Designing a nanobody against a Bacteroidota serpin

The target, proteinase inhibitor I4 serpin from Bacteroidota, or possibly one domain of it: MKKNVFLILVCSTVCFISCSDNDDNGRCGLEPQVGNCDAAIPKFYFDKEEQKCKEFTWGGCGGVVPFDTLEECLECEK

The starting binder, a 118-residue nanobody: QVQLQESGGGLVQPGGSLRLSCAASGSTSNIRPMGWYRQVPGKERELVATISRGGSTYFADSARGRFTISRGNAKNTVYLQMNNLKPEDTAVYYCWSTSIDNPFEKTWGQGTQVTVSS

The two are predicted to dock like this:
């Protein structure tokens, strides 16, 4: 009986850590991006670490704008 | 490090005007948007107005048409002209800014009290 060491590999286990089904409508998981334009427009996103909606200042073009209003974002806090 | 210093708050009667100023100092070369929030005790801060480095502005509905925002020389000073003030405008007004290096984290001033009371 010389197989005292089975490196049972974890290989199989690494598969799931990604249970990110917490993005209830998808937009809750979007990361905001300011874009390259020089406007200063308030928009909103859901911060998954704090579990709170936050405001950011969008540049007016491009980037990623998860929510246009706080009310829309607040659905992520439920 | 950026520091923001507000001034210009005070007591005014309904219908009156005030001009708030905010001066940024320290490492100001990376400042992009600046603006104003206000806070009534017991409530969350709410946006009043923003101005970009290039001069583009945005106003909350409660301020649109009554307030104007401008940015001084060198882009490190912002002014809020508040006209036709109403009791609902009573709050602590905070200047804020963000930088190109950390655009999601505002730097705040200390706040200046605006009181509109008959």
């Amino acid at each position: 009986m010389k197989k005292n060491v089975f490196l049972i590999l974890v290989c199989s286990t690494v598969c799931f850590i990604s249970c990110s089904d917490n993005d209830d409508n998808g937009r809750c998981g979007l990361e905001p991006q300011v874009g390259n334009c020089d406007a200063a427009i308030p928009k909103f996103y859901f911060d998954k670490e704090e579990q709170k909606c936050k405001e950011f200042t969008w540049g007016g073009c491009g980037g990623v704008v998860p929510f246009d209003t706080l009310e829309e974002c607040l659905e992520c806090e439920k | 490090q950026v520091q923001l210093q507000e001034s210009g708050g005070g007591l005014v009667q309904p219908g009156g005007s005030l001009r708030l100023s905010c001066a940024a100092s320290g490492s100001t070369s990376n400042i992009r948007p600046m603006g104003w929030y206000r806070q009534v005790p017991g409530k969350e801060r709410e946006l009043v107005a923003t101005i970009s480095r290039g001069g583009s502005t945005y106003f909350a509905d409660s301020a649109r048409g009554r307030f104007t925002i401008s940015r001084g020389n060198a882009k490190n000073t912002v002014y809020l002209q508040m006209n036709n003030l109403k009791p609902e405008d009573t709050a602590v007004y905070y200047c804020w800014s963000t930088s190109i290096d950390n655009p999601f984290e505002k730097t705040w001033g200390q706040g200046t009290q605006v009181t509109v009371s008959s």

The site on the target comprises strand residues A40, P42, Y45 and E55 through W58, with loop residues P32, V34, C37 through A39, and G59. The nanobody meets it with all three CDR loops and with framework residues Y37 and L47. Numbering runs sequentially along each chain and follows no antibody scheme. Nothing here is tested at the bench, and all structures and effects on binding are computed. Each variant is made from the running best and compared with it. Every mutation is in the binder.

Problem 1. Y58, in CDR2, rests against target P42. What does Y58W do?

Solution. The mutation is predicted to be very helpful, and the variant becomes the running best. Binder W58 lies against the same proline. Aromatic faces stack well on proline rings, and the broader indole probably covers this one more fully.

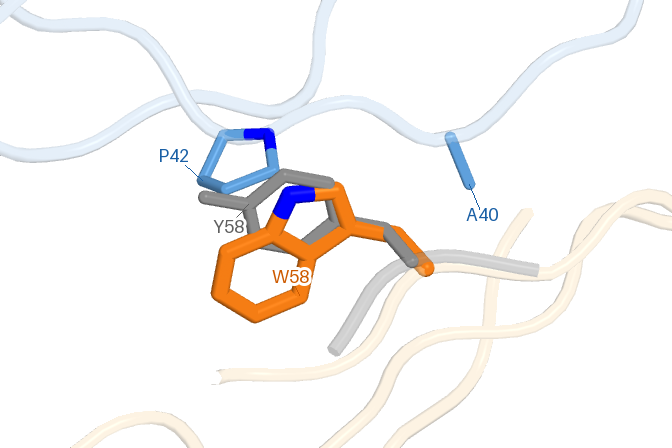
Y58W beside target A40 and P42, with the old side chain gray, the new one orange and target residues blue. Here and below, any dashes link polar atoms that lie close in one sampled model; only those that persist from model to model count as bonds in the text.

Problem 2. S52, in CDR2, hydrogen bonds to the side chain and backbone of target D38 and packs against D38 and A39. How does S52T fare?

Solution. It is a far poorer predicted binder and is dropped. No reliable bound structure emerges. Threonine keeps the hydroxyl, but its extra methyl may crowd the loop or turn that hydroxyl away from D38.

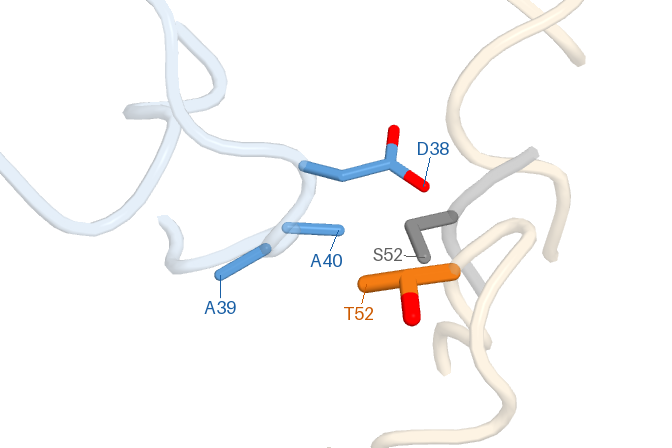
S52T with target D38, A39 and A40.

Problem 3. In CDR3, W96 grazes target T57, while F104 lies against target P32, V34 and F56. What follows from W96Y with F104S?

Solution. The pair is predicted to destabilize the complex greatly and is discarded. The binder's placement becomes uncertain. Serine is too small and polar to cover that hydrophobic patch, which is a plausible cause, although W96Y may contribute.

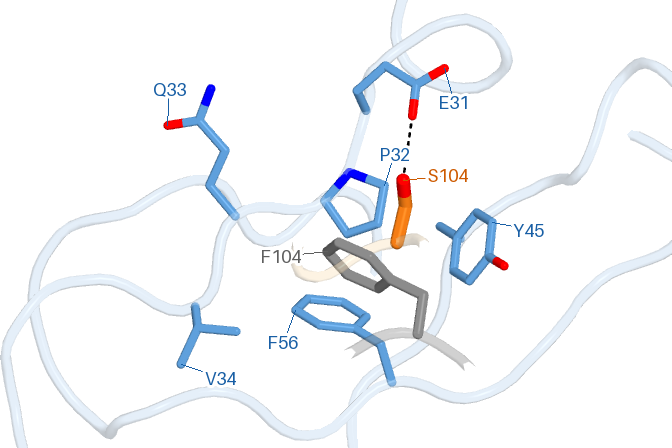
F104S with target P32, V34, Y45 and F56.

Problem 4. In CDR2, the backbone of G54 hydrogen bonds to target D38, and binder W58 covers target P42. What is the effect of G54N with W58M?

Solution. Together they are predicted to be very harmful, so the running best stands. The model gives no dependable pose. Methionine lacks a flat ring to lay on the proline, and asparagine restricts the backbone more than glycine does. Either could be responsible.

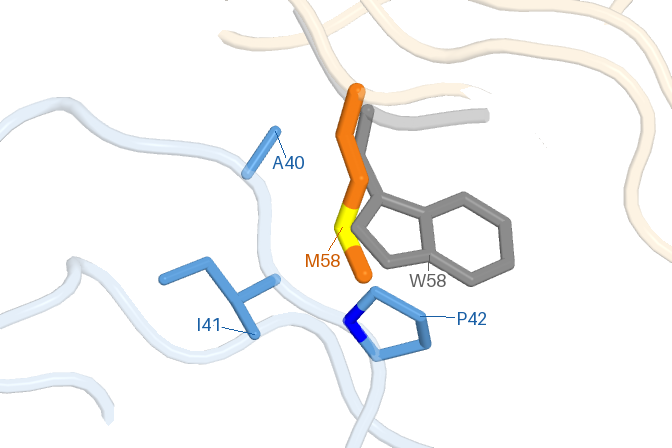
W58M with target A40, I41 and P42.

Problem 5. F104 sits on the patch formed by target P32, V34 and F56. How does F104W compare?

Solution. This is a much poorer predicted binder and is not kept. Its position on the target is unresolved. The indole may be too bulky here, even though the same ring suits binder position 58.

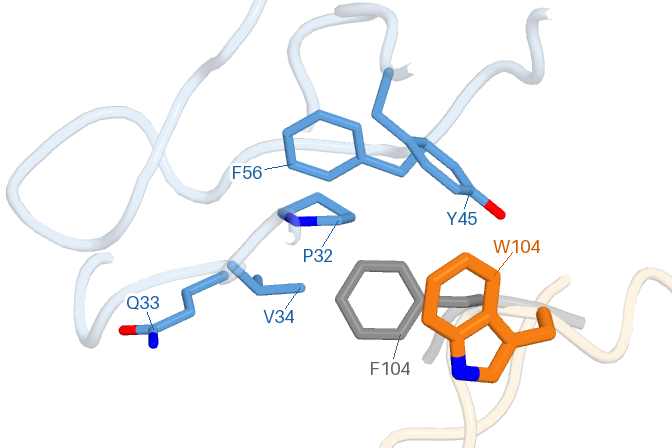
F104W with target P32, V34, Y45 and F56.

Problem 6. R53, in CDR2, makes only glancing contact with target D38. What does R53H change?

Solution. The mutation is predicted to be harmless but no real gain, so R53 stays. H53 hydrogen bonds to D38 through its backbone, which needs no particular side chain. The arginine's charge apparently adds little, despite the nearby acid.

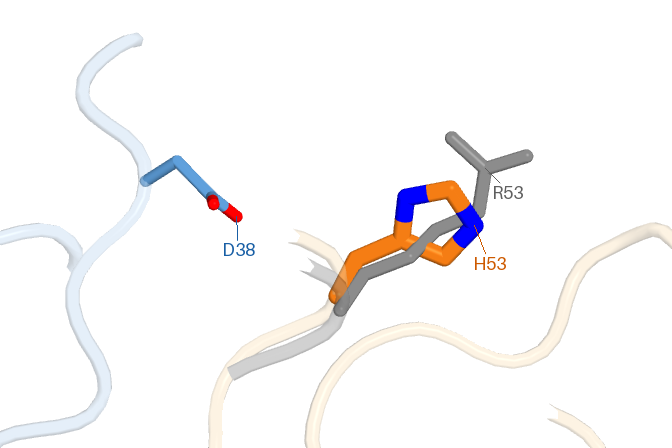
R53H with target D38.

Problem 7. G54 offers target D38 a backbone hydrogen bond. What happens with G54N alone?

Solution. It is predicted to destabilize the complex severely and is rejected. N54 keeps the backbone bond and presses against D38, but binder S52 loses its bond to the D38 side chain. A side chain at 54 may disturb how the loop fits around the aspartate. This mutation could by itself account for the loss in Problem 4.

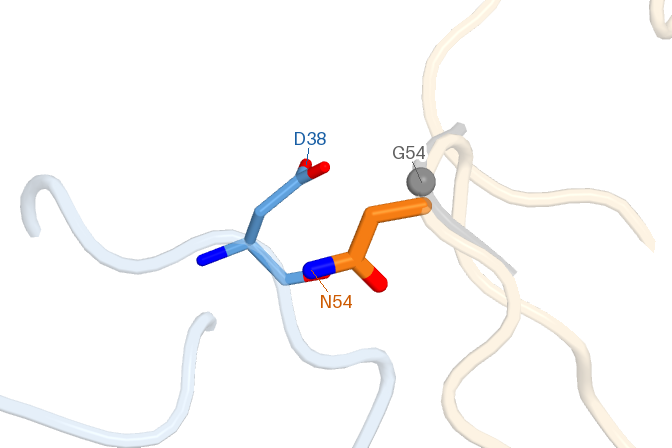
G54N with target D38.

Problem 8. P33, in CDR1, packs against target T57, and I51, in CDR2, just brushes target A40. How do P33Q and I51L fare together?

Solution. The variant is a poorer predicted binder and is set aside. Q33 hydrogen bonds to T57 and the A39 backbone and packs against A40 and T57, while L51 makes no lasting contact. The added contacts do not explain the loss. Burying a polar amide may be costly, or leucine may shift CDR2.

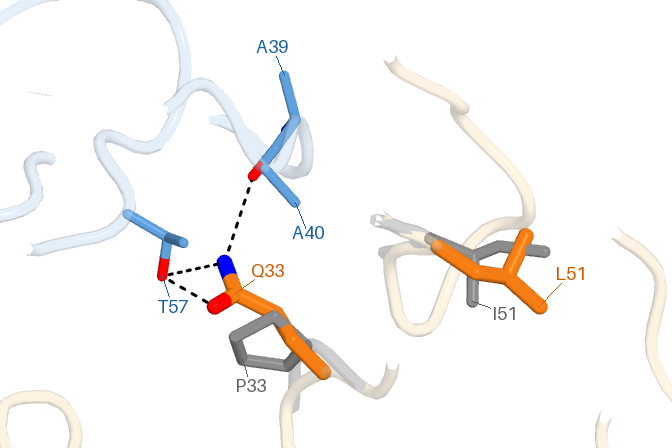
P33Q and I51L with target A39, A40 and T57.

Problem 9. P33 touches target T57, and F104 touches target P32, V34 and F56. What do P33V and F104L do in combination?

Solution. They are predicted to stabilize the complex, and both enter the running best. V33 packs against A40 and T57, and L104 keeps P32 and F56 but leaves V34. Binder R32 now lies against V34 and hydrogen bonds to the side chain and backbone of T57. Binder T50 stops packing on A40, and binder K106 loses its salt bridge to target E55. The two compact nonpolar residues may let CDR1 settle closer, though neither can be credited separately.

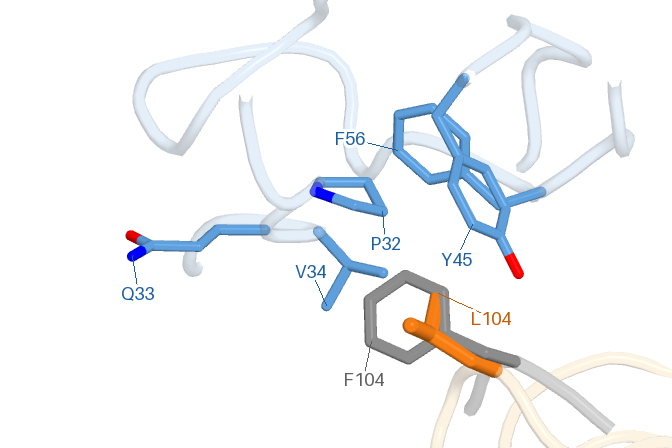
F104L with target P32, V34, Y45 and F56.

Problem 10. In CDR2, T50 hydrogen bonds to the backbone of target A40, and S56 scarcely reaches target D38 and A39. What comes of T50I with S56N?

Solution. The result is a better predicted binder and the new running best. I50 gives up the hydrogen bond but packs against A40, P42 and T57, while N56 hydrogen bonds to the side chain and backbone of D38. Binder R53 gains a backbone bond to D38, and the K106 salt bridge returns. The binder also loses the R32 bond to the T57 side chain, V33 packing on A40 and S52 packing on A39. Isoleucine plausibly fills a nonpolar gap and asparagine reaches farther than serine, but their shares of the gain are unknown.

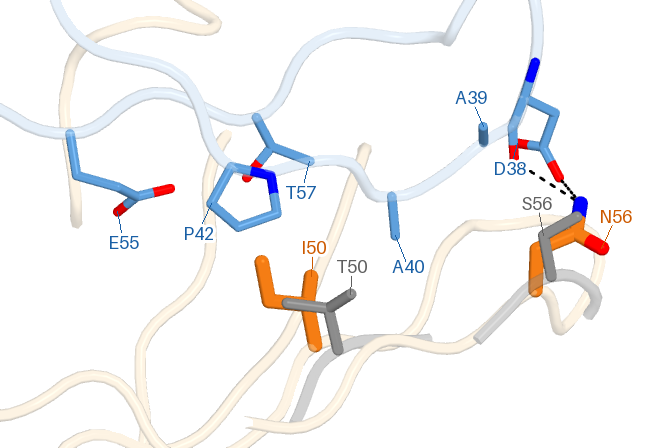
T50I and S56N with target D38, A39, A40, P42 and T57.

Problem 11. I50 contacts target A40, P42 and T57, and the G54 backbone bonds to target D38. What is the outcome of I50M with G54N?

Solution. The combination is predicted to be harmful and is not adopted. M50 keeps those contacts and adds target I41. N54 keeps the backbone bond, adds another hydrogen bond to D38 and packs against it. These contacts do not account for the decline. Losing glycine is suspect after Problem 7, and flexible methionine may also cost more to hold in place.

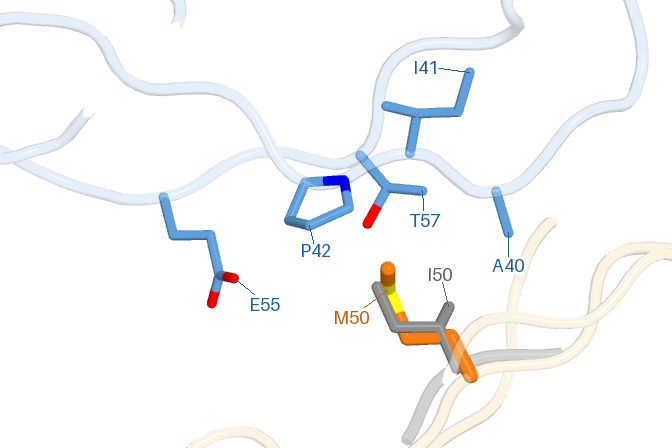
I50M with target A40, I41, P42 and T57.

Problem 12. V33 packs against target T57. K106, in CDR3, forms a salt bridge with target E55 and a hydrogen bond to its backbone. How do V33H and K106I perform?

Solution. A large destabilization of the complex is predicted, and neither is kept. H33 packs against A40 and T57 and bonds to the A39 backbone, but binder R32 loses its bond to the T57 backbone. I106 has no steady contact. Isoleucine cannot pair with the acid, and histidine may push CDR1 out of place, so both could contribute.

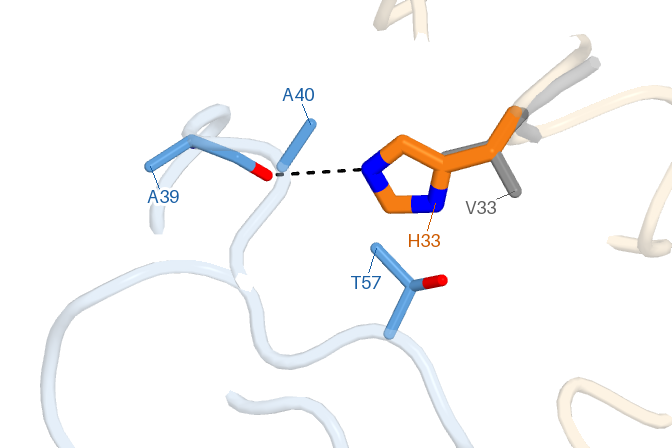
V33H with target A39, A40 and T57.

Problem 13. R32, in CDR1, lies against target V34 and bonds to the T57 backbone, while K106 pairs with target E55. What do R32Y and K106R do?

Solution. They make a poorer predicted binder, leaving the running best unchanged. Y32 and R106 reproduce the contacts of the residues they replace, so the contacts offer no explanation. The new shapes may simply fit less comfortably.

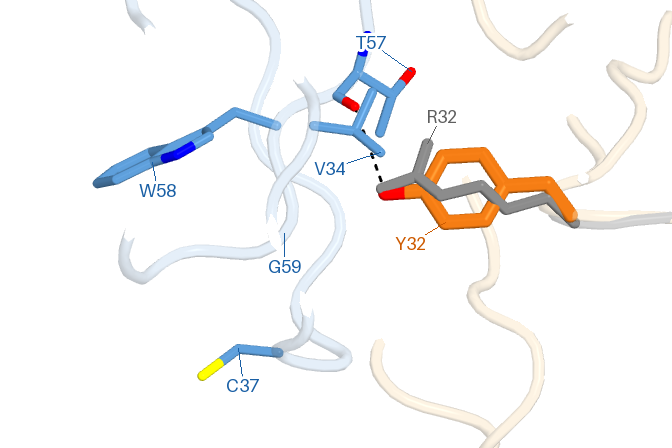
R32Y with target V34, C37, T57 and G59.

Problem 14. N56 hydrogen bonds to the side chain and backbone of target D38. What is the effect of N56Y?

Solution. The change is predicted to be harmful, and asparagine stays. Y56 lies along target A39, A40 and I41 without bonding to D38, and binder R53 loses its backbone bond to D38 too. The new packing probably cannot repay the lost polar network.

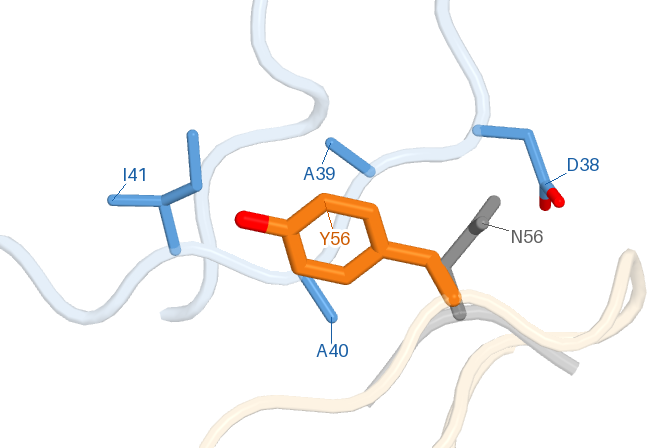
N56Y with target D38, A39, A40 and I41.

Problem 15. R32 touches target V34 and bonds to the backbone of target T57. How does R32W fare?

Solution. It is predicted to destabilize the complex and is passed over. W32 packs against V34, T57 and G59 and hydrogen bonds to D38, but the T57 backbone bond goes, as does the bond from binder R53 to D38. Since the tyrosine variant kept the T57 bond and still declined, a slender, flexible side chain may suit this spot better than a ring.

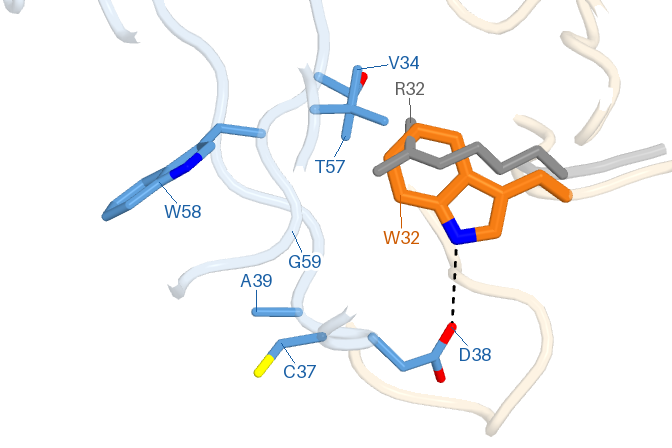
R32W with target V34, D38, T57 and G59.

Problem 16. Binder W58 rests on target P42. What does W58R do?

Solution. The variant is a far poorer predicted binder and is abandoned. The model cannot place it with confidence. Arginine is large, but it is also charged and flexible, and probably a weak substitute for an indole lying on proline.

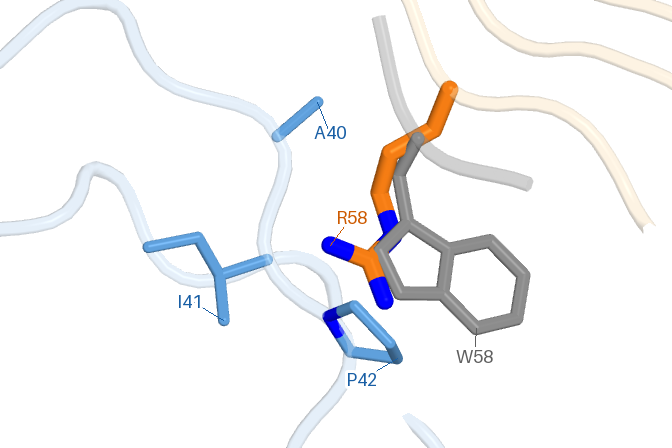
W58R with target A40, I41 and P42.

Problem 17. V33 contacts target T57, and L104 contacts target P32 and F56. What results from V33I with L104P?

Solution. The pair is predicted to be highly harmful and is not carried forward. No trustworthy bound arrangement is found. Proline could bend CDR3 and shorten its reach to the hydrophobic patch, while isoleucine could crowd T57. The two effects cannot be separated.

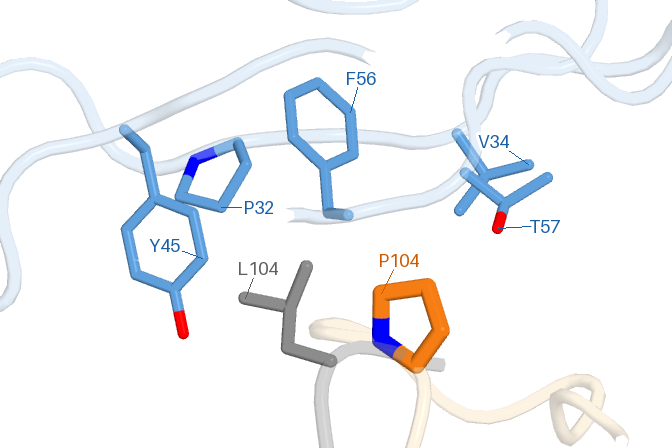
L104P with target P32, V34, Y45 and F56.

Problem 18. I50 packs against target A40, P42 and T57, and G54 bonds through its backbone to target D38. How do I50V and G54K compare with the running best?

Solution. They give a poorer predicted binder and are dropped. V50 reaches only A40. K54 keeps the backbone bond and packs against D38 but forms no salt bridge, and binder R53 loses its bond to D38. Shorter valine likely leaves a gap, and lysine may disturb the loop.

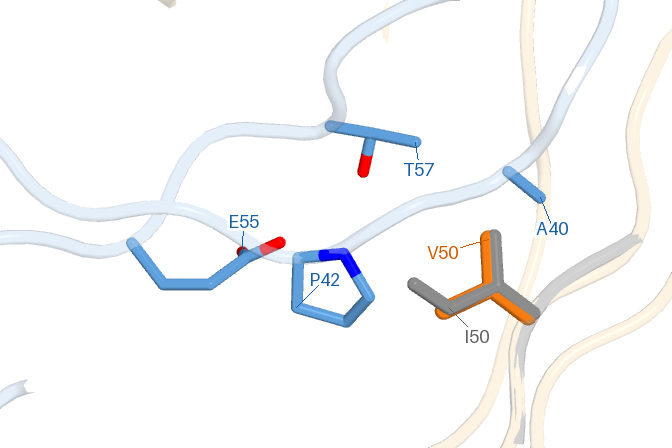
I50V with target A40, P42 and T57.

The best design overall is the variant from Problem 10, which carries P33V, T50I, S56N, Y58W and F104L. It is a far better predicted binder than the starting nanobody, and its interface is modelled with confidence.

Its sequence: QVQLQESGGGLVQPGGSLRLSCAASGSTSNIRVMGWYRQVPGKERELVAIISRGGNTWFADSARGRFTISRGNAKNTVYLQMNNLKPEDTAVYYCWSTSIDNPLEKTWGQGTQVTVSS

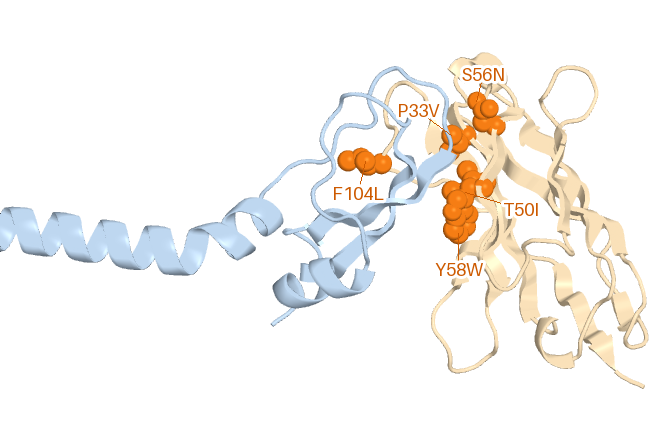
The final complex, with the target pale blue, the binder pale orange and the side chains that differ from the start as orange spheres.

Around target D38, the predictions favor a close-fitting CDR2 rich in hydrogen bonds: serine at binder position 52, glycine at 54 and asparagine at 56. Position 53 contributes through its backbone and tolerates histidine. Beside this polar cluster they favor nonpolar cover, with tryptophan at 58 and framework L47 on target P42, and isoleucine at 50 spanning target A40, P42 and T57.

Toward target T57 and V34, the favored binder residues are compact valine at 33, arginine at 32 and the original P103. A medium-sized hydrophobe such as leucine at 104 suits target P32 and F56, while binder Y37 and K106 give target E55 its polar partners. Several of these preferences rest on paired mutations and are less certain for that reason.

The predictions argue against branching at binder position 52, a side chain at 54, aromatic rings at 32 or 56, loss of the ring at 58, and tryptophan at 104. More tentatively, they disfavor large polar residues at 33 and serine or proline at 104. Extra contacts often accompany a poorer predicted binder, so fit appears to matter more than the amount of contact.